Student: The target is a nuclear transport factor 2 family protein from Ferrimonas: MSPTPQVAHVDPAALLLRRFVALYQQLDHGQLHRLGEVYHPQISFIDPLHRVEGLPALTHYFDGLYRRLKQCRVQIHDQLVQGDQAALYWTMEFNHPSLNHGDTVRLEGHSHLKFGALIHYHRDYFDAGQMLYEQLPLLGSVIRRVKLRVAP

The starting design is a 91-residue minibinder: SDAETVRAMRDVVQFFLDMFADEHDIKRIDMEVEGEENDDGDWDFDFDIDIKLPEKADGKEWTEEEKQRIRDLFLKAFDKFMENINAYAAR

Predicted complex (target, then binder):
């Protein structure tokens, strides 16, 4: 009777992170219904532009973002994992009509994740100035006047 | 050139306007921008911004208090956005 091959230990954190990476590398406008596969309903999500609490709010935030971003591709190329936390390092390429004359924008960043069975904390770190402000000539900007109207 | 500078500012601010509109369920934000270089070599910008609110689900009109809340939220967010631009330029 042959000995049973040893079954490799399945690390729940490694499984969760593998699902997260696979989801994010395939993420687009049509895949937002899948965020609950990796995120806790009470997810706290932070990036340089927004702070978002809860999965419904996160889905709404991503819906607006991915609707505006054309041809968005995310590549996660490195990760460091310690216990119930991870750092993931990525490159994102996308197109937006108001950025880079509509040509591809390349953004590098990293994410800090905290998790149990699901991710309950996600903070993205990227240079929002590099993304938005490199297109501006070197200038000190002064807003002289803002004329603002609000009406139906 | 001057036209390129004004266009660059328009594009960056348009990105902000799109995000603000989505976050607050605003129907549309229209914007006109003019700019000129001042004596110090910096730039002065004038913005003309029109926020178009959607019809309320109950058919009621937006009150002046509700409109004022939107103005206050917008100006605070816009001021912060421009602070970030200036902070980036200082790097």
């Amino acid at each position: 009777m042959s000995p049973t091959p040893q079954v490799a230990h399945v690390d729940p954190a490694a499984l969760l992170l593998r699902r997260f990476v696979a989801l994010y590398q395939q993420l687009d406008h049509g895949q937002l219904h899948r965020l609950g596969e990796v995120y806790h309903p009470q997810i706290s999500f932070i990036d340089p532009l927004h702070r978002v609490e809860g999965l419904p709010a996160l889905t709404h935030y991503f819906d607006g973002l991915y609707r505006r971003l054309k041809q968005c591709r995310v590549q996660i190329h490195d990760q460091l994992v310690q216990g119930d936390q991870a750092a993931l390092y990525w490159t994102m390429e996308f197109n937006h009509p108001s950025l880079n004359h509509g040509d591809t924008v390349r953004l590098e960043g990293h994410s800090h994740l905290k998790f149990g069975a699901l991710i309950h904390y996600h903070r993205d770190y990227f240079d929002a100035g590099q993304m938005l402000y490199e297109q501006l000539p070197l200038l000190g900007s002064v807003i002289r006047r803002v004329k603002l109207r609000v009406a139906p | 050139s001057d036209a390129e500078t004004v266009r660059a500012m328009r594009d960056v601010v348009q990105f902000f306007l799109d995000m603000f509109a989505d976050e607050h369920d605003i129907k549309r934000i229209d914007m006109e921008v003019e700019g000129e270089e001042n004596d110090d070599g910096d730039w002065d910008f004038d913005f003309d911004i029109d926020i178009k609110l959607p019809e309320k689900a109950d058919g009621k009109e937006w009150t002046e208090e509700e409109k004022q809340r939107i103005r206050d939220l917008f100006l605070k967010a816009f001021d912060k956005f421009m602070e970030n631009i200036n902070a980036y330029a200082a790097r």

Where do they meet?

Tutor: The binder's second strand pairs with the target's C-terminal stretch, Gly140 to Ala151. Its first helix faces target His50, Arg68 and Leu132, while its second lies against target Tyr133 and Leu148. All the structures and binding outcomes we discuss are computed, and none is measured.

Student: The starting design is our template until something beats it. What do the binder mutations D46P, I51K and K52F do?

Tutor: Predicted binding is reduced. All sit in the second strand, where Asp46 forms a salt bridge with target Arg144 and Ile51 rests on target Leu148 and Val150. The variant cannot be placed reliably, so its contacts are unknown. Proline may distort the strand, or Lys51 may suit that nonpolar patch poorly.

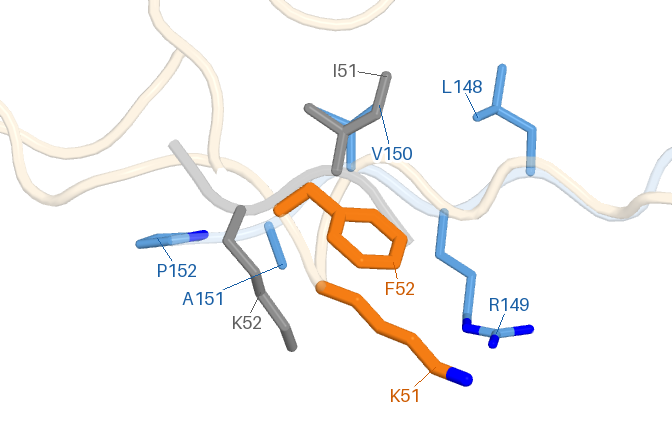
I51K and K52F overlaid on the template's pose near target Leu148 to Pro152, with old side chains gray, new ones orange and target residues blue. These views use one predicted model apiece and draw its polar contacts as dashes; the text follows the consensus of the predictions, so the two can differ.

Student: What about D11A with M82Q?

Tutor: They leave predicted binding unchanged, so the template stays. Ala11, in the first helix, still touches target Ser98, and Gln82, in the second, still meets target Ile143. Neither contact seems to require the original side chain.

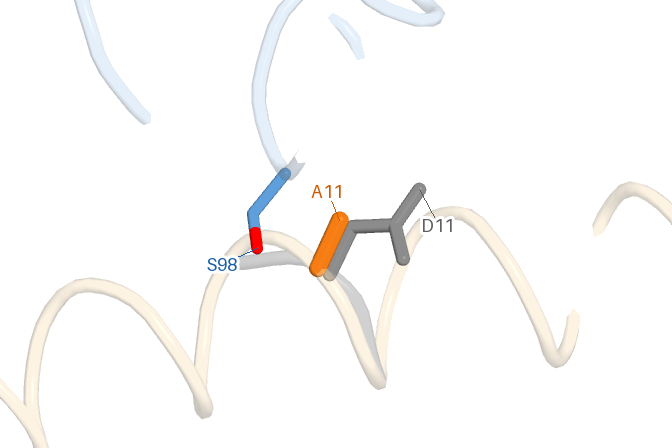
D11A beside target Ser98.

Student: And F81Y alone?

Tutor: Predicted binding is essentially unchanged. Phe81, in the second helix, only grazes target Leu132 and Tyr133, whereas tyrosine settles against target Leu49 and Leu132. Some packing is lost elsewhere, which may offset this.

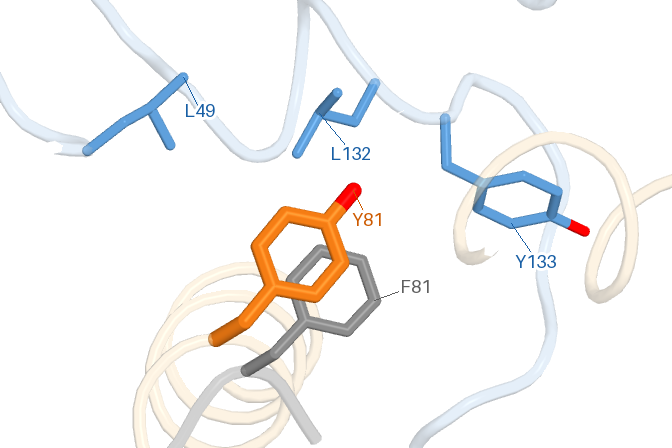
F81Y with target Leu49, Leu132 and Tyr133.

Student: How does M82F fare?

Tutor: It improves predicted binding and enters the template. Met82 lies against target Ile143, but Phe82 meets target Val142 and Arg144. Nearby, binder Asp42 moves from target Gly140 to Ser141. The broad, rigid ring may favor a different seating of the target strand, a benefit that flexible glutamine did not show.

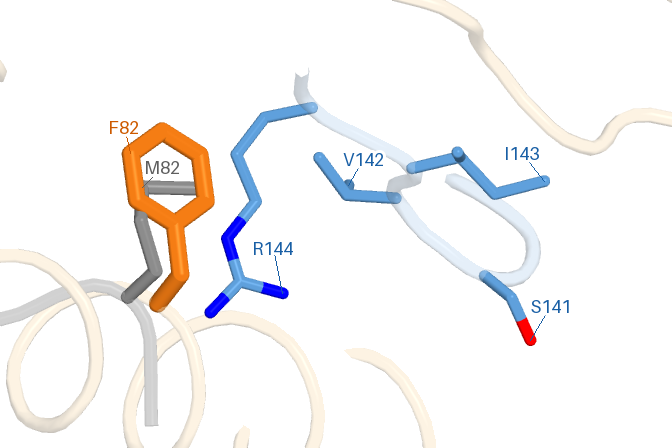
M82F alongside target Ser141 to Arg144.

Student: What happens with M19Y and Y88R?

Tutor: Predicted binding holds level. In the first helix, Met19 touches target His50, Tyr61 and Leu65; tyrosine keeps His50 and hydrogen-bonds to the backbone of target Leu49. In the second helix, Arg88 keeps target Tyr133 but trades packing against target Gly129 and Glu134 for hydrogen bonds to the target backbone. Gains and losses may cancel.

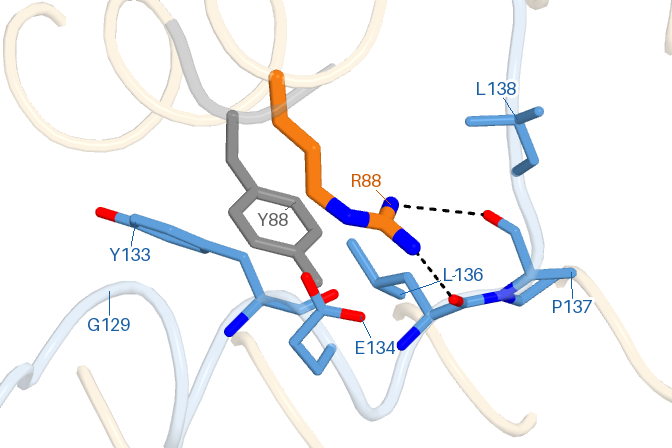
Y88R near target Gly129, Tyr133, Glu134, Leu136 and Pro137.

Student: And M9E with D48Y?

Tutor: Predicted binding is unchanged. Glu9, in the first helix, retains methionine's contact with target Leu136 and adds a salt bridge to target Arg144. On the strand, Tyr48 engages target Lys147 more than aspartate does. However, binder Asp79 loses its own bridge to that arginine, so one charge pair may simply replace another.

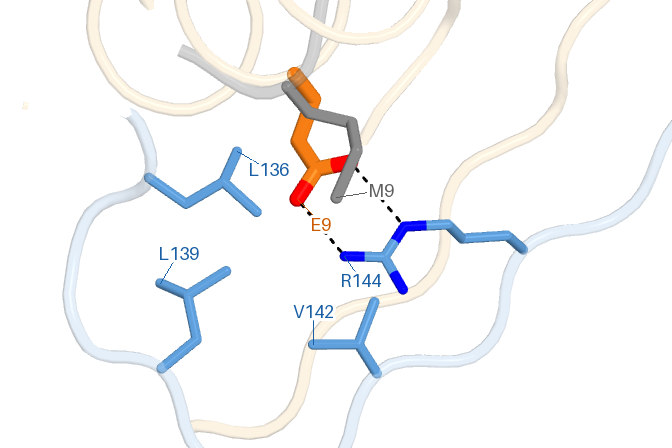
M9E with target Leu136, Leu139, Val142 and Arg144.

Student: What comes of D25G and K52I?

Tutor: There is no clear change in predicted binding. Loop residue Asp25 only brushes target His60, and glycine has no lasting contact. Lys52 skims target Ala151 and Pro152, and isoleucine skims just the alanine. Both positions look peripheral here.

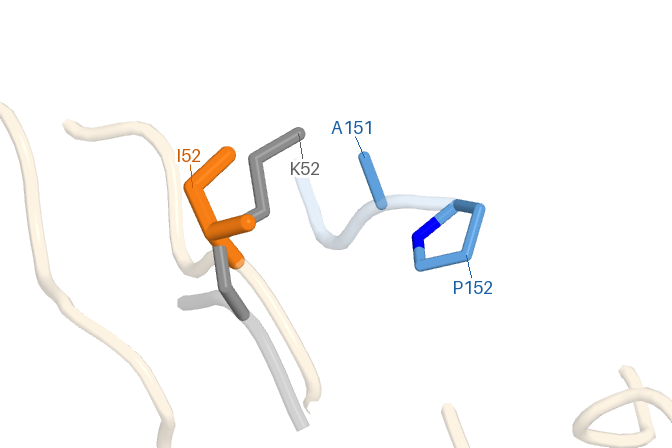
K52I beside target Ala151 and Pro152.

Student: How about I49N and N86D?

Tutor: Predicted binding is greatly reduced. In the template, Ile49 pairs its backbone with target Lys147 and Arg149 and leans on target Leu148. Asn86, in the second helix, hydrogen-bonds to the backbone of target Val142. The variant has no trustworthy placement. Asn49 may spoil the hydrophobic packing, and Asp86 cannot donate a side-chain hydrogen bond, so either could be responsible.

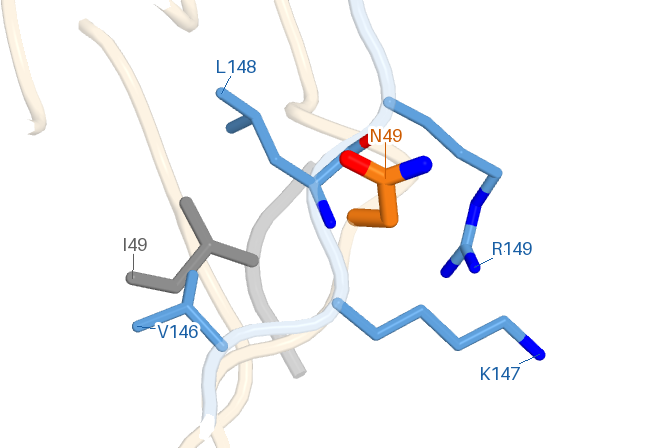
I49N overlaid on the template's pose beside target Val146 to Arg149.

Student: What do E23M and F81L give?

Tutor: Improved predicted binding, and both are carried forward. In the first helix, Glu23 hydrogen-bonds to target His50; methionine gives up that bond but lies against both target His50 and Tyr61. A flexible nonpolar chain plausibly suits those rings. Leu81 touches target Tyr133 less than phenylalanine does, and this trial cannot divide the credit.

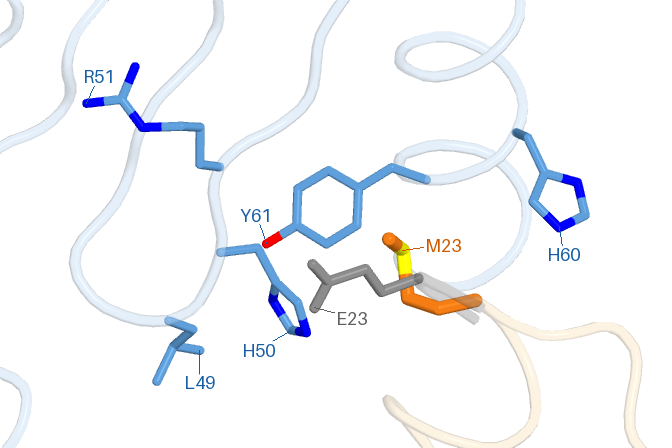
E23M near target His50, His60 and Tyr61.

Student: And F47A, R71D and Y88R together?

Tutor: They reduce predicted binding sharply. Ala47 keeps the strand's backbone bonds but loses the ring's packing against target Arg144 and Val146. In the second helix, Asp71 keeps target Leu148 but loses target Val150. Arg88 gains a salt bridge to target Asp127 while leaving target Glu134. Lost side-chain packing is a likely cause, though no mutation is isolated.

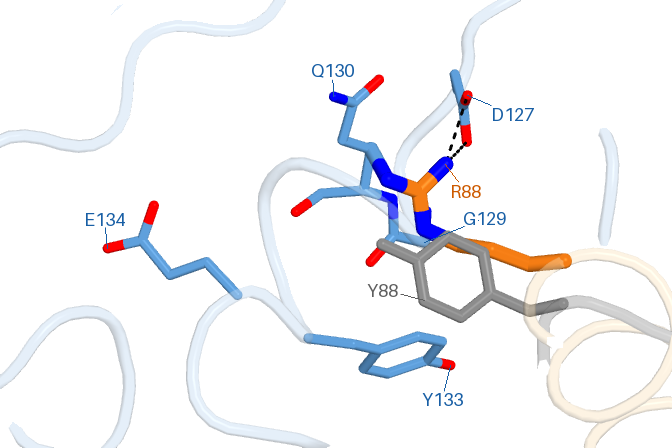
Y88R with target Asp127, Gly129, Gln130, Tyr133 and Glu134.

Student: What about V6I with L75E?

Tutor: Predicted binding stays about the same. Position 6, in the first helix, makes no persistent contact either way. Glu75, in the second, meets target Leu148 as leucine does, perhaps through the nonpolar stem of its side chain.

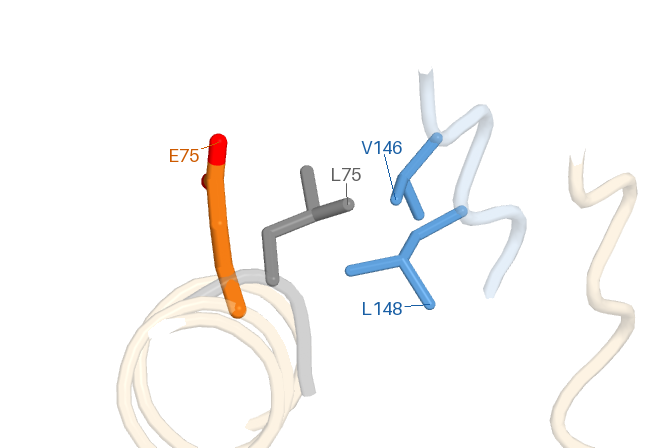
L75E beside target Val146 and Leu148.

Student: How do M19Q and D48E fare?

Tutor: Predicted binding is improved, so both join the template. Gln19 keeps target His50 while giving up methionine's contacts with target Tyr61 and Leu65. Position 48 still only grazes target Lys147. A polar amide may suit the histidine's surroundings, but these contacts do not really explain the gain.

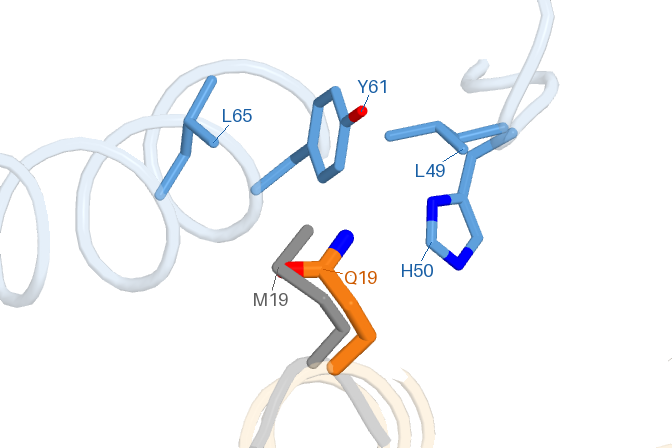
M19Q with target Leu49, His50, Tyr61 and Leu65.

Student: And D22N with Y88R?

Tutor: This pair greatly reduces predicted binding. Asp22, in the first helix, forms salt bridges with target Arg67 and Arg68. Neutral asparagine loses them, though it gains a hydrogen bond to the backbone of target Tyr61. Arg88 loses tyrosine's contacts with target Gly129 and Glu134. Since Y88R is tolerated alongside M19Y, the lost charge is a reasonable suspect, although the templates differ.

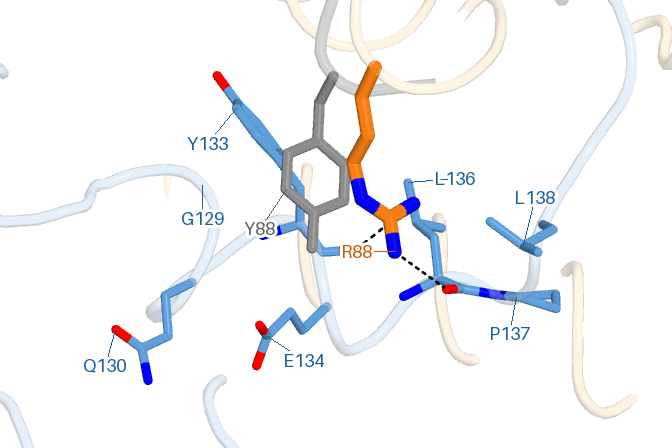
Y88R near target Gly129, Tyr133, Glu134 and Leu136.

Student: What does Y88T do by itself?

Tutor: Predicted binding is strongly reduced. Tyr88 spans target Gly129, Tyr133 and Glu134, while threonine reaches only Tyr133. Here the loss belongs to a single mutation. Threonine is probably too short for this surface, where the longer arginine can sometimes find substitute contacts.

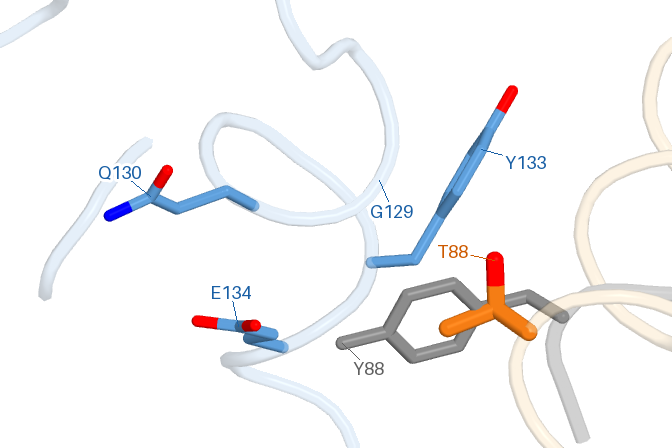
Y88T with target Gly129, Gln130, Tyr133 and Glu134.

Student: What follows from V12A, Q14R and E48D?

Tutor: A large reduction in predicted binding. Val12, in the first helix, nestles among target Leu132, Tyr133, Gln135 and Leu136, whereas alanine just brushes Leu132. Position 14 remains marginal beside target Ser98, and Asp48 gains a salt bridge to target Arg149. The space left by valine is the likeliest cause, though it is not tested alone.

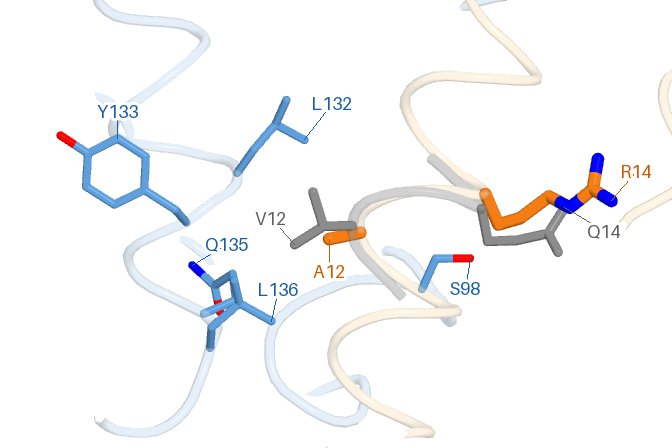
V12A and Q14R with target Ser98, Leu132, Tyr133, Gln135 and Leu136.

Student: And E48D, K52I and N84D?

Tutor: Together they improve predicted binding and become the template. The restored Asp48 sits more firmly against target Lys147. Ile52 gives up lysine's packing and hydrogen bond with target Pro152, and Asp84, in the second helix, keeps asparagine's contact with target Tyr133. The contacts offer no clear reason for the improvement.

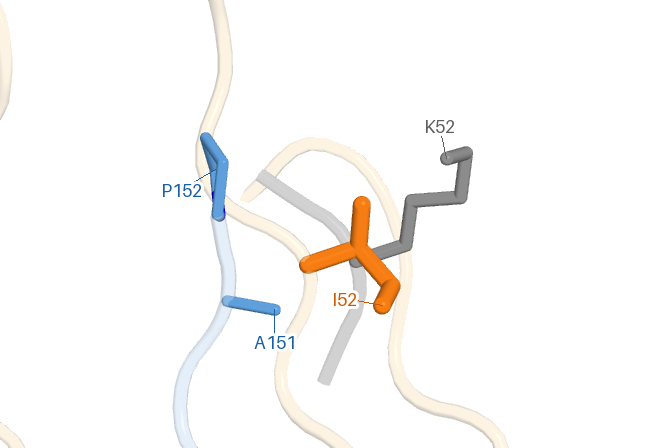
K52I near target Ala151 and Pro152.

Student: How about E37K with K67M?

Tutor: Predicted binding is unchanged. Position 37, in the first strand, stays off the interface. In the second helix, Met67 preserves lysine's packing against target Val150 but loses its hydrogen bond to the backbone of target Pro152, suggesting that bond is dispensable.

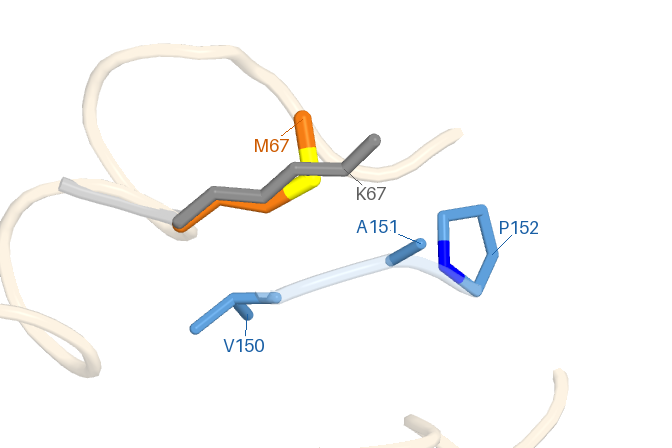
K67M beside target Val150, Ala151 and Pro152.

Student: What do E64D and K80Q do?

Tutor: They make no appreciable difference to predicted binding. Both lie in the second helix and lack a stable target contact before or after, which fits the outcome.

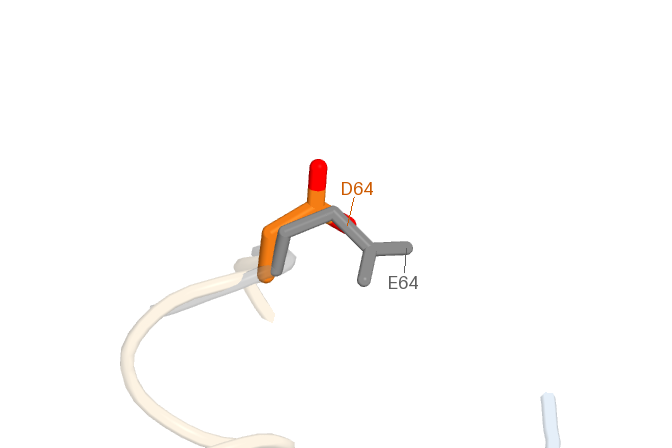
E64D, with no target residue near enough to draw.

Student: Which design is best overall?

Tutor: The template carrying M19Q, E23M, K52I, F81L, M82F and N84D. Its predicted binding is greatly improved over the start, and its interface is modelled with confidence. Its sequence is: SDAETVRAMRDVVQFFLDQFADMHDIKRIDMEVEGEENDDGDWDFDFDIDIILPEKADGKEWTEEEKQRIRDLFLKAFDKLFEDINAYAAR

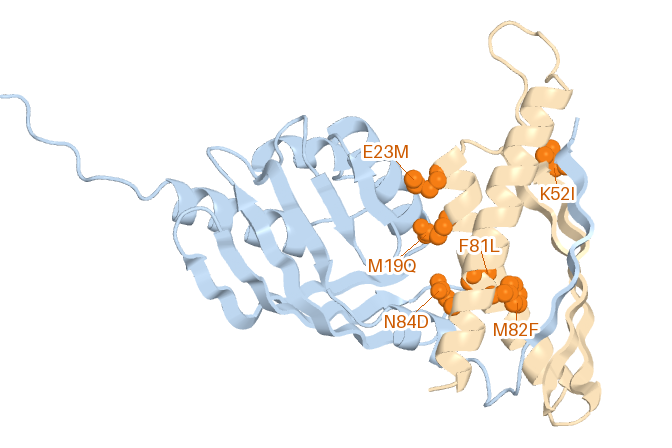
The whole final complex, with the target pale blue, the binder pale orange and side chains that differ from the start as orange spheres.

Student: So what does this target want from a binder?

Tutor: The predictions favor a strand paired along the target's C-terminal stretch, with hydrophobic Phe47, Ile49 and Ile51 covering target Val146, Leu148 and Val150. The second helix does best with aromatic rings at 82, against target Val142 and Arg144, and at 88, across target Gly129 and Tyr133. Single mutations support both of those choices.

Evidence for the first helix comes from combined mutations. It favors a branched nonpolar Val12 by target Leu132 and Leu136, an acidic Asp22 facing target Arg67 and Arg68, and polar Gln19 with nonpolar Met23 around target His50.

The predictions argue against proline in the pairing strand, polar replacements for its hydrophobic residues, neutralizing binder position 22, and shrinking binder positions 12, 47 or 88. An added salt bridge does not appear to make up for losing that packing.